Interviewer: What surface does this antibody Fv cover on its target, an acid-resistant protein from Pseudomonadota?

Designer: A patch of strands and loops, edged by helices, where acidic side chains lie among small hydrophobic ones. The structures and effects on binding are all model predictions, with no experiment behind them.

Interviewer: The target sequence is: MSLHLERVLLLAKVPLFAYLRTDQLSRLAPLLEPVAWAKGERVFDKGDMGLELYILTSGHIGISVDADPTCQIFINELWAGDCLGEMALIDNEPRSATAHALEDTQALALEKDRLHGLLMSYPELGIGMLRALSQRLRAMTPKLAKNVK

The starting binder is: VH: EVQLQESGPSLVKPSQTLSLTCSVTGDSKSSNEWSWIRKFPGNKLEYMGYISYSGSTYYHPSLKSRISITRDTSKNQYYLQLNSVTTEDTATYYCASKRLYVWGAGTTVTVSS VL: DIVLTQSPATLSVTPGDSVSLSCRASQSVSELLHWYQQKSHESPRLLIKYISESMSGIPSRFSGSGSGTDFTLSINSVETEDFGMYFCQQLLKQPWTFGGGTKLEIK

Predicted structure:
């Protein structure tokens, strides 16, 4: 399997990109940059500027809301195929949690500014992303109503 | 277009503390995460560590007992402190963006009596 | 630490020659390998990222190749402005490490 095709398949698993066609995902694939962290390394801290999403390709990441590294209560754990920091591509909010590499970890990074530059050239990609957000919102509506009528 | 400039003394005596400043100007869209690297005589490069936006640090294990990277975000300045220097710390010191895409001009520090 | 071994240490050539610079890693570094150029009295400049991706503004005569542990920087038809030091760097595992460099000099 080619490196490009592998990246297209990983991008298709990102919820924000779930409604993009294969040709659209192929335009995103060259924007991905490999990154790596050793076991114990901090991926990012709560309060850091959120400028990238990561798609894990190997390893294991723990998510905590406590900025103190000696208080390691993880609210979530992520493995290969999981996506970290998706909201950073959309908003200007700081990271809401701290991420640690729990073992040697590799990922593909997608930088916000590179995605935004591509969207300016191919705005139809943005329509697909809006569809993903619309479906996420629809999935939340039954929880708010509590009852089927 | 981020610009980086190192400053500090060019001569430091053995056993003293080496203190350098990295001044950052230009586009404020960067993550404000900065690395320090040094080049020894003989062209050997060594990655020393970084400081993140929130102030968390990574240090090279061989330097961990002597190194400190700090900052003053109001001045957009980042500081390297290396304690108990020897002649083996003589090098050109660079600051750079965390992934080393952009480098400062470098400042040469000699450790000598 | 991951050791990067560059060879040759010095490469003496005439402008117009085509050359290859080698970088060998002590263990696989995946695709996390960069090439830097440093000319006299200048700071290092990133030429090639992730084995083969040229940075903006880098002449097409520079290309990178390789995989795993063996990597090559190729310069087709060396120009006088190309003389200087060339370093490889791995970004797979901290501490990040550099090769010892290859000096490209005029014959």
């Amino acid at each position: 399997m080619s490196l490009h095709l592998e990246r297209v398949l990983l991008l298709a698993k990102v919820p924000l990109f779930a409604y993009l066609r294969t040709d659209q995902l192929s335009r995103l694939a060259p924007l991905l940059e490999p990154v790596a962290w050793a076991k114990g390394e901090r991926v990012f801290d709560k309060g850091d500027m959120g400028l990238e999403l990561y798609i894990l390709t190997s390893g294991h990441i723990g998510i905590s809301v406590d900025a103190d590294p000696t208080c390691q209560i993880f609210i979530n754990e992520l493995w290969a195929g999981d996506c970290l920091g998706e909201m950073a591509l959309i908003d200007n909010e700081p990271r809401s949690a701290t991420a640690h590499a729990l073992e040697d970890t590799q990922a593909l990074a997608l930088e916000k500014d590179r995605l935004h530059g591509l969207l300016m050239s191919y705005p139809e990609l943005g329509i697909g992303m809006l569809r993903a957000l619309s479906q996420r919102l629809r999935a939340m509506t039954p929880k708010l109503a509590k009852n089927v009528k | 277009e981020v610009q980086l400039q190192e400053s500090g003394p060019s001569l430091v005596k053995p056993s003293q503390t080496l203190s350098l400043t990295c001044s950052v100007t230009g586009d404020s869209k960067s993550s404000n995460e900065w690395s320090w690297i040094r080049k020894f005589p003989g062209n050997k490069l060594e990655y020393m560590g970084y400081i993140s936006y929130s102030g968390s640090t990574y240090y090279h294990p061989s330097l961990k007992s002597r190194i400190s990277i700090t900052r003053d975000t109001s001045k957009n300045q980042y500081y390297l402190q290396l304690n108990s220097v020897t002649t083996e710390d003589t090098a050109t010191y660079y600051c750079a963006s965390k992934r080393l895409y952009v480098w400062g001009a470098g400042t040469t520090v000699t450790v000598s009596s | 630490d991951i050791v990067l071994t560059q060879s040759p240490a010095t490469l003496s050539v005439t402008p117009g020659d085509s050359v290859s610079l080698s970088c060998r890693a002590s263990q696989s570094v995946s695709e996390l390998l960069h090439w830097y150029q440093q000319k006299s009295h200048e700071s290092p400049r990133l030429l090639i990222k992730y084995i083969s991706e040229s940075m903006s503004g880098i002449p097409s005569r520079f290309s990178g190749s390789g995989s795993g542990t063996d990597f090559t920087l190729s310069i087709n038809s060396v120009e006088t402005e190309d003389f200087g030091m060339y370093f490889c760097q791995q970004l797979l595992k901290q501490p990040w490490t550099f090769g010892g460099g290859t000096k490209l000099e005029i014959k």

Numbering is sequential along each chain. H: and L: mark the heavy and light chains, and target residues have no prefix. Each design is compared with the reference, the best so far. What does H:E33Q do?

Designer: This CDR-H1 glutamate sits near D48, a like charge. Replacing it is expected to enhance affinity, so the design becomes the reference. The glutamine makes no steady contact, but H:N32 gains packing on L51, H:R99 on V35, and H:K98 pairs with E111. Removing repulsion probably lets the heavy chain settle closer.

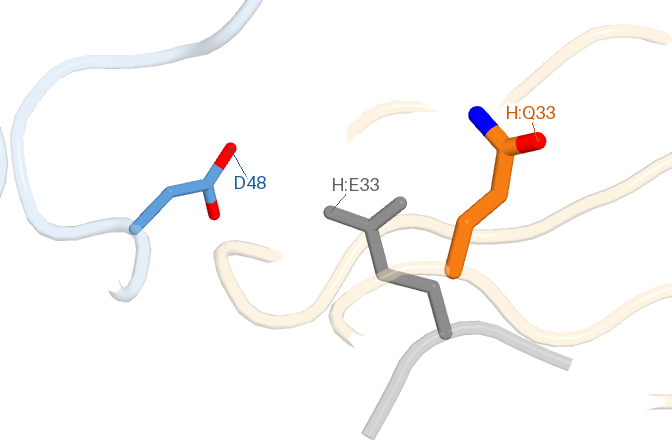
H:E33Q is shown near D48, with the old side chain gray, the new one orange and target residues blue. Dashes in these pictures mark polar contacts in a single prediction; the text follows the consensus of the predictions, so the two can differ.

Interviewer: And L:Q94Y, in CDR-L3?

Designer: The glutamine only grazes E41. The mutation is expected to reduce affinity sharply. Tyrosine packs on E41, but L:L92 loses Q106, suggesting that the ring displaces the loop.

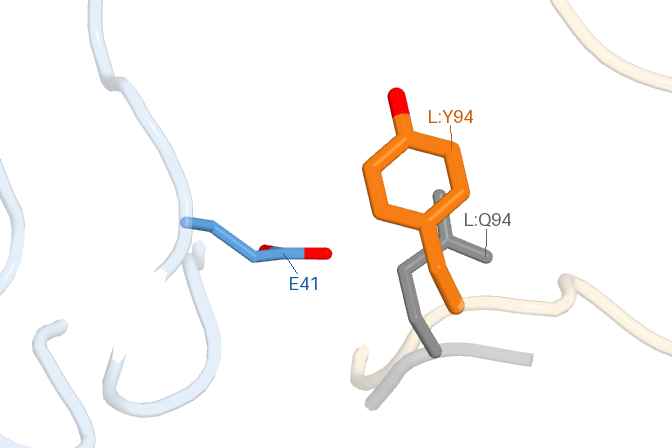
L:Q94Y is shown with E41.

Interviewer: What about H:S52L, H:R99M and H:Y101S together?

Designer: H:S52 brushes D45 and D48, H:R99 pairs with E33 and E52 and packs on V35, and H:Y101 hydrogen-bonds to E33. Expected affinity falls steeply, and no reliable pose emerges. Losing the arginine's charge is a plausible cause, though it isn't isolated.

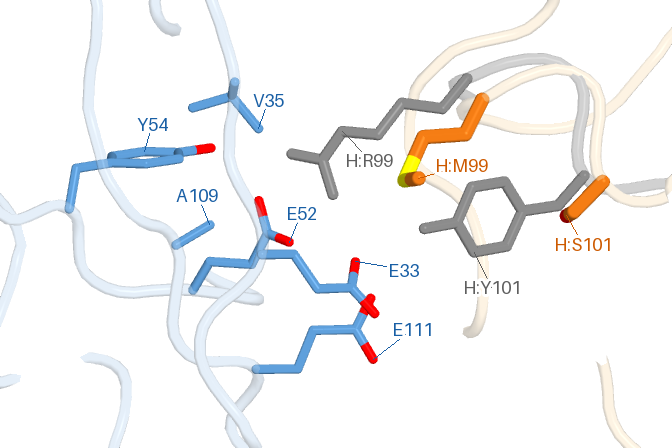
H:R99M and H:Y101S are overlaid on the earlier pose near E33, V35, E52 and E111.

Interviewer: How do H:N32I, H:Y53H and H:K98R fare?

Designer: H:N32 hydrogen-bonds to the M49 backbone and packs on M49 and L51. H:Y53 rests on D48 and M49, and H:K98 pairs with E52 and E111. The trio is expected to reduce affinity. Arginine keeps the salt bridges, but isoleucine loses M49 and histidine loses D48, so a looser hold on that loop may be responsible.

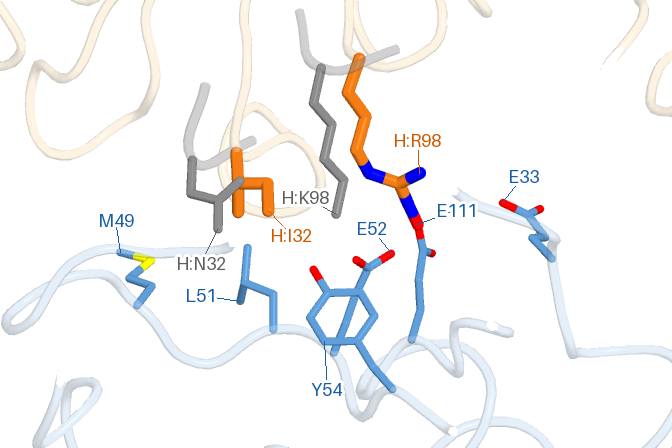
H:K98R and H:N32I are shown with M49, L51, E52 and E111.

Interviewer: And H:S30N with L:K49I and L:L91I?

Designer: H:S30 and L:L91 only skim L51 and A36, respectively. The framework residue L:K49 pairs with E33, though close to the positive R114. A large reduction in affinity is expected. The marginal contacts stay marginal, while L:I49 has no steady partner. The H:K98 bridge to E111 and packing on V35 also go. I suspect the missing lysine, without proof.

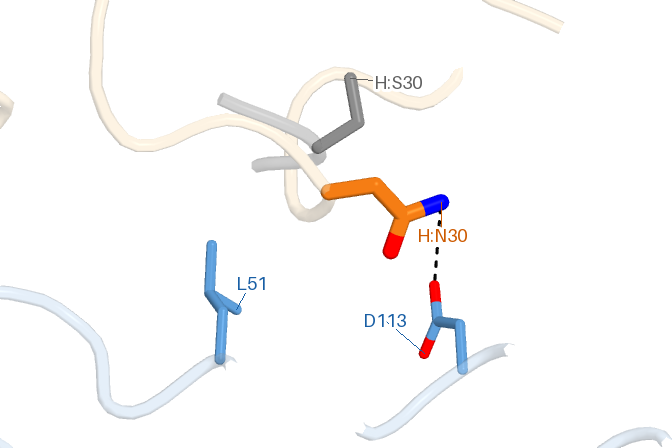
H:S30N is shown with L51 and D113.

Interviewer: What happens with H:S54A, H:Y101K and L:L32F?

Designer: H:S54 packs on D48 and hydrogen-bonds to it through side chain and backbone. H:Y101 bonds to E33, and L:L32 lies on P34 and V35. This design is expected to enhance affinity and becomes the reference. Alanine keeps the backbone bond and packing, phenylalanine also reaches A36 and Q106, and H:R99 gains a bridge to E111. H:K101 has no steady contact, though its charge may suit this acidic surface.

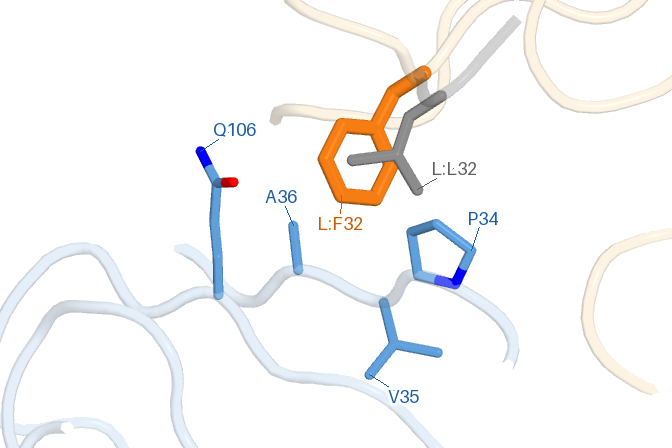
L:L32F is shown with P34, V35, A36 and Q106.

Interviewer: Suppose L:F32L puts the leucine back?

Designer: The ring spans P34, V35, A36 and Q106. Expected affinity is essentially unchanged, and the reference keeps phenylalanine. Leucine covers just P34 and V35, so the previous gain probably comes from one or both heavy-chain mutations.

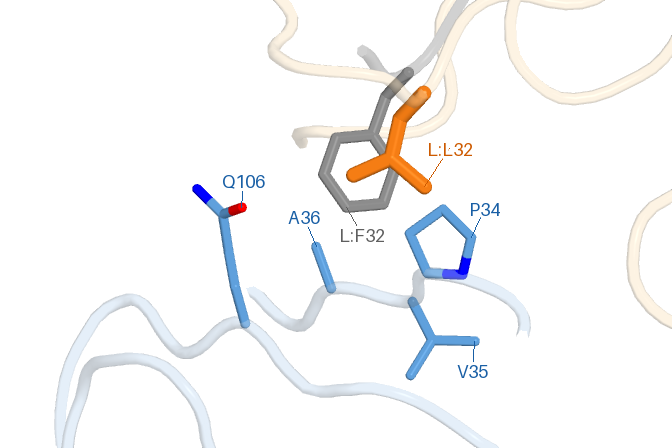
L:F32L is shown with P34, V35, A36 and Q106.

Interviewer: What about H:Y53Q alone?

Designer: This CDR-H2 tyrosine lies against D48 and M49. Glutamine is expected to reduce affinity. It keeps M49 and bonds to its backbone but, like histidine earlier, loses D48. The larger ring's coverage seems worth more than the new bond.

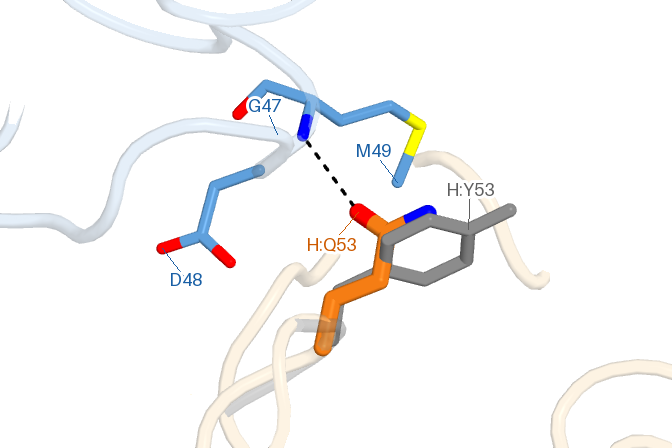
H:Y53Q is shown with G47, D48 and M49.

Interviewer: And L:L92E?

Designer: The leucine packs on Q106. Here the expected reduction in affinity is large, and the model cannot place the binder with confidence. A carboxylate may be unwelcome in a packing role near the acidic D104.

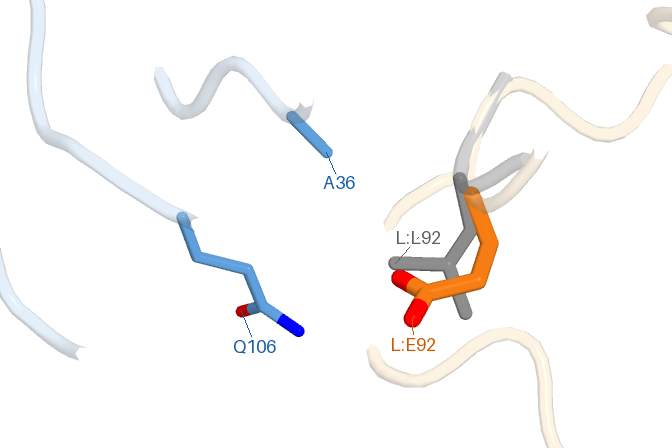
L:L92E is overlaid on the earlier pose with A36 and Q106.

Interviewer: What does H:S52K do?

Designer: In the reference, this serine hydrogen-bonds to D48. Lysine is expected to enhance affinity, making this the new reference. It packs on R42 and bonds to the V43 backbone, while L:E53 gains a salt bridge with R114. Its length probably helps it reach a backbone carbonyl; it forms no salt bridge itself.

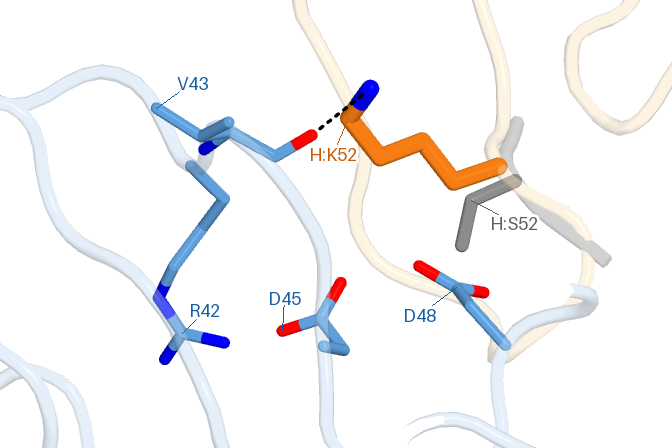
H:S52K is shown with R42, V43, D45 and D48.

Interviewer: And L:F32L on this background?

Designer: The ring still covers P34, V35, A36 and Q106. Affinity is expected to stay about level, so the reference stands. Leucine again gives up A36 and Q106, and L:E53 comes near the like-charged E33. The ring's extra reach appears dispensable.

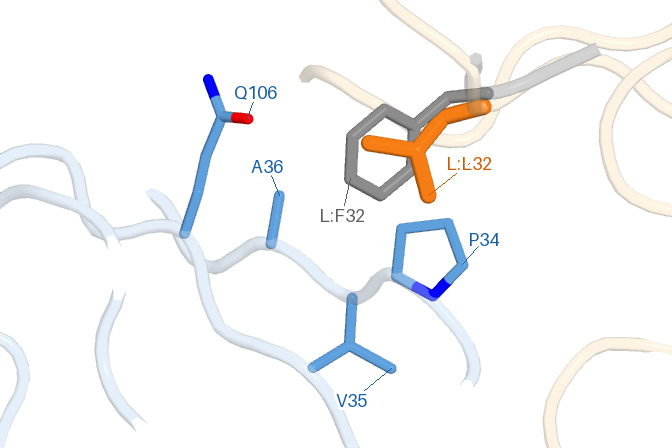
L:F32L is shown against P34, V35, A36 and Q106.

Interviewer: How about L:F32Y, L:Y50I and L:L92A?

Designer: L:F32 covers that same patch, L:Y50 packs on E33 and P34 and bonds to the P34 backbone, and L:L92 now just brushes A36 and Q106. Together they are expected to reduce affinity. L:Y32 adds a bond to the V35 backbone and L:K49 packs on E33, but L:I50 cannot keep the P34 bond, L:A92 leaves Q106, and H:K98 loses E111. Those losses may outweigh the gains.

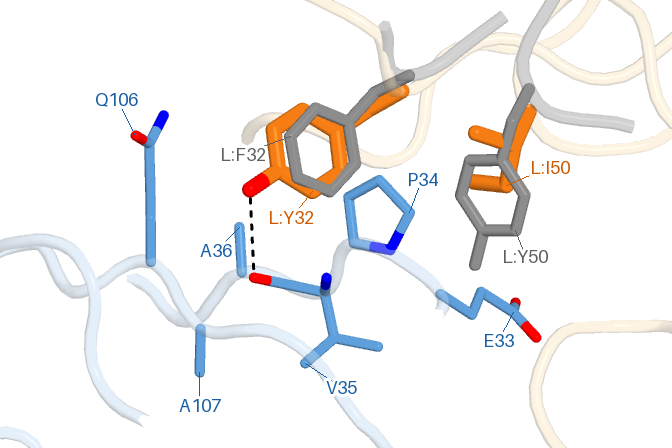
L:F32Y and L:Y50I are shown with E33, P34, V35, A36 and Q106.

Interviewer: And H:S30L, H:A54Y and L:L92P?

Designer: H:S30 grazes L51, H:A54 sits on D48 with its backbone bond, and L:L92 lightly touches A36 and Q106. The combination is expected to reduce affinity greatly, with no dependable pose. Tyrosine could crowd the D48 loop, or proline could distort CDR-L3.

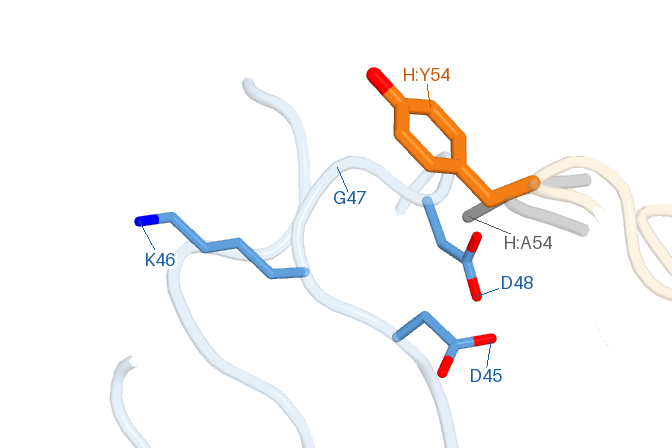
H:A54Y is shown with D45, K46, G47 and D48.

Interviewer: What of H:Y50K, H:S56N and L:F32W?

Designer: H:Y50 hydrogen-bonds to E41, H:S56 to D45, and L:F32 lies on the P34 patch. Expected affinity drops a long way. Lysine pairs with E41 and tryptophan keeps the packing, but asparagine merely rests on D45. The bridges from L:E31 to R7 and L:E53 to R114 vanish, perhaps because the light chain shifts. No single mutation can be blamed.

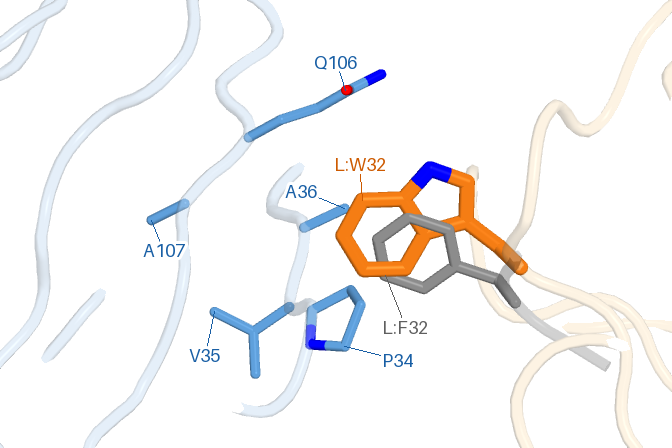
L:F32W is shown with P34, V35, A36, Q106 and A107.

Interviewer: And H:N32G, H:S56D and L:F32D?

Designer: H:N32 holds M49 and L51, H:S56 bonds to D45, and L:F32 covers P34 and its neighbors. These are expected to reduce affinity severely, and the pose becomes uncertain. Each could contribute: glycine removes a side chain, one aspartate faces D45, and the other puts charge on a hydrophobic patch.

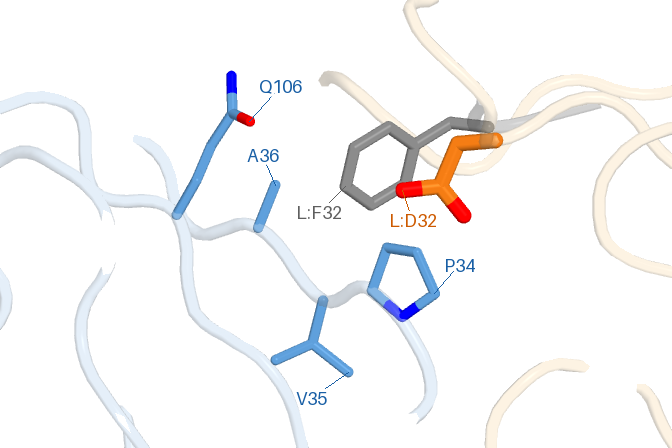
L:F32D is overlaid on the earlier pose with P34, V35, A36 and Q106.

Interviewer: What does L:Y50R do?

Designer: This CDR-L2 tyrosine packs on E33 and P34 and bonds to the P34 backbone. Arginine is expected to reduce affinity. It keeps the packing but bonds to the backbone of target L32 instead and approaches the positive R7, while H:K98 loses E111. Isoleucine also lacks the P34 bond, which suggests that it matters.

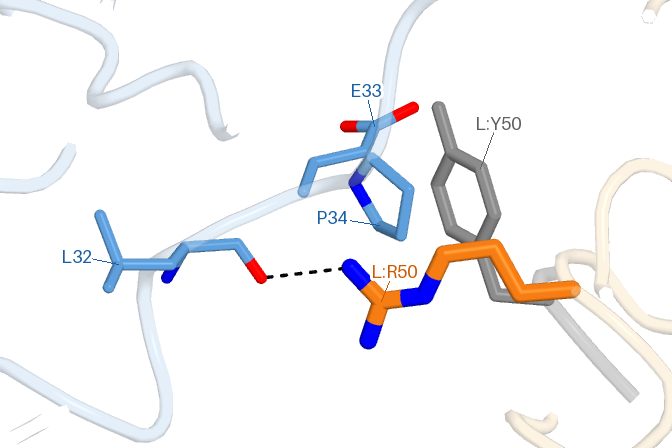
L:Y50R is shown with target residues L32, E33 and P34.

Interviewer: And H:A54P?

Designer: Alanine packs on D48 and bonds to it through the backbone. Proline is expected to reduce affinity substantially. The packing survives but the bond goes, probably because proline has no amide hydrogen. H:K29 also loses M49, and L:E53 loses R114.

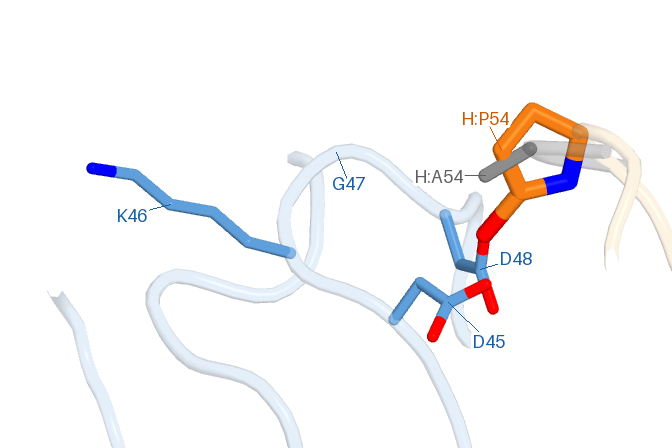
H:A54P is shown with D45, K46, G47 and D48.

Interviewer: Which design is best overall?

Designer: The one carrying H:E33Q, H:S52K, H:S54A, H:Y101K and L:L32F. It is expected to enhance affinity greatly over the start, and its predicted interface is confident.

Its sequence is: VH: EVQLQESGPSLVKPSQTLSLTCSVTGDSKSSNQWSWIRKFPGNKLEYMGYIKYAGSTYYHPSLKSRISITRDTSKNQYYLQLNSVTTEDTATYYCASKRLKVWGAGTTVTVSS VL: DIVLTQSPATLSVTPGDSVSLSCRASQSVSEFLHWYQQKSHESPRLLIKYISESMSGIPSRFSGSGSGTDFTLSINSVETEDFGMYFCQQLLKQPWTFGGGTKLEIK

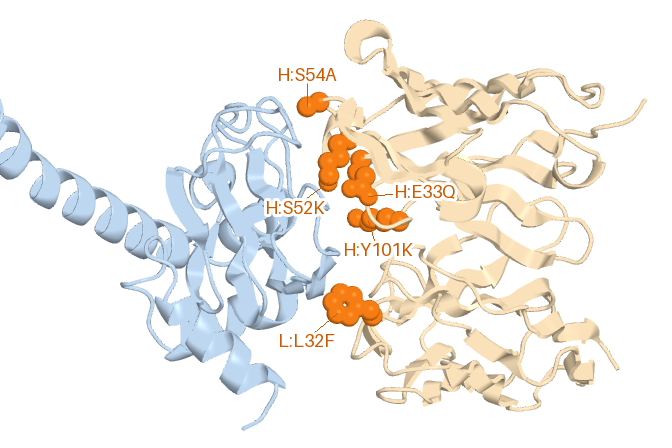
The final complex shows the target in pale blue, the binder in pale orange and side chains that differ from the start as orange spheres.

Interviewer: So what does this target want from a binder?

Designer: The predictions favor positive side chains at H:K98, H:R99 and L:K49, facing the acidic E33, E52 and E111, with L:E31 and L:E53 answering R7 and R114 at the rim.

Along the loop from E41 to M49, they favor a neutral residue at H:33, lysine at H:52, tyrosine at H:53 and a small residue with a free backbone amide at H:54. The hydrogen bonds from H:N32, H:Y50 and H:S56 look worth keeping, though those positions change only in combinations. Over P34, they favor tyrosine at L:50 and either leucine or phenylalanine at L:32.

They disfavor acidic side chains near D48 or at L:92, proline at H:54 and tyrosine at L:94. A new local contact is a poor bargain when established ones are lost elsewhere.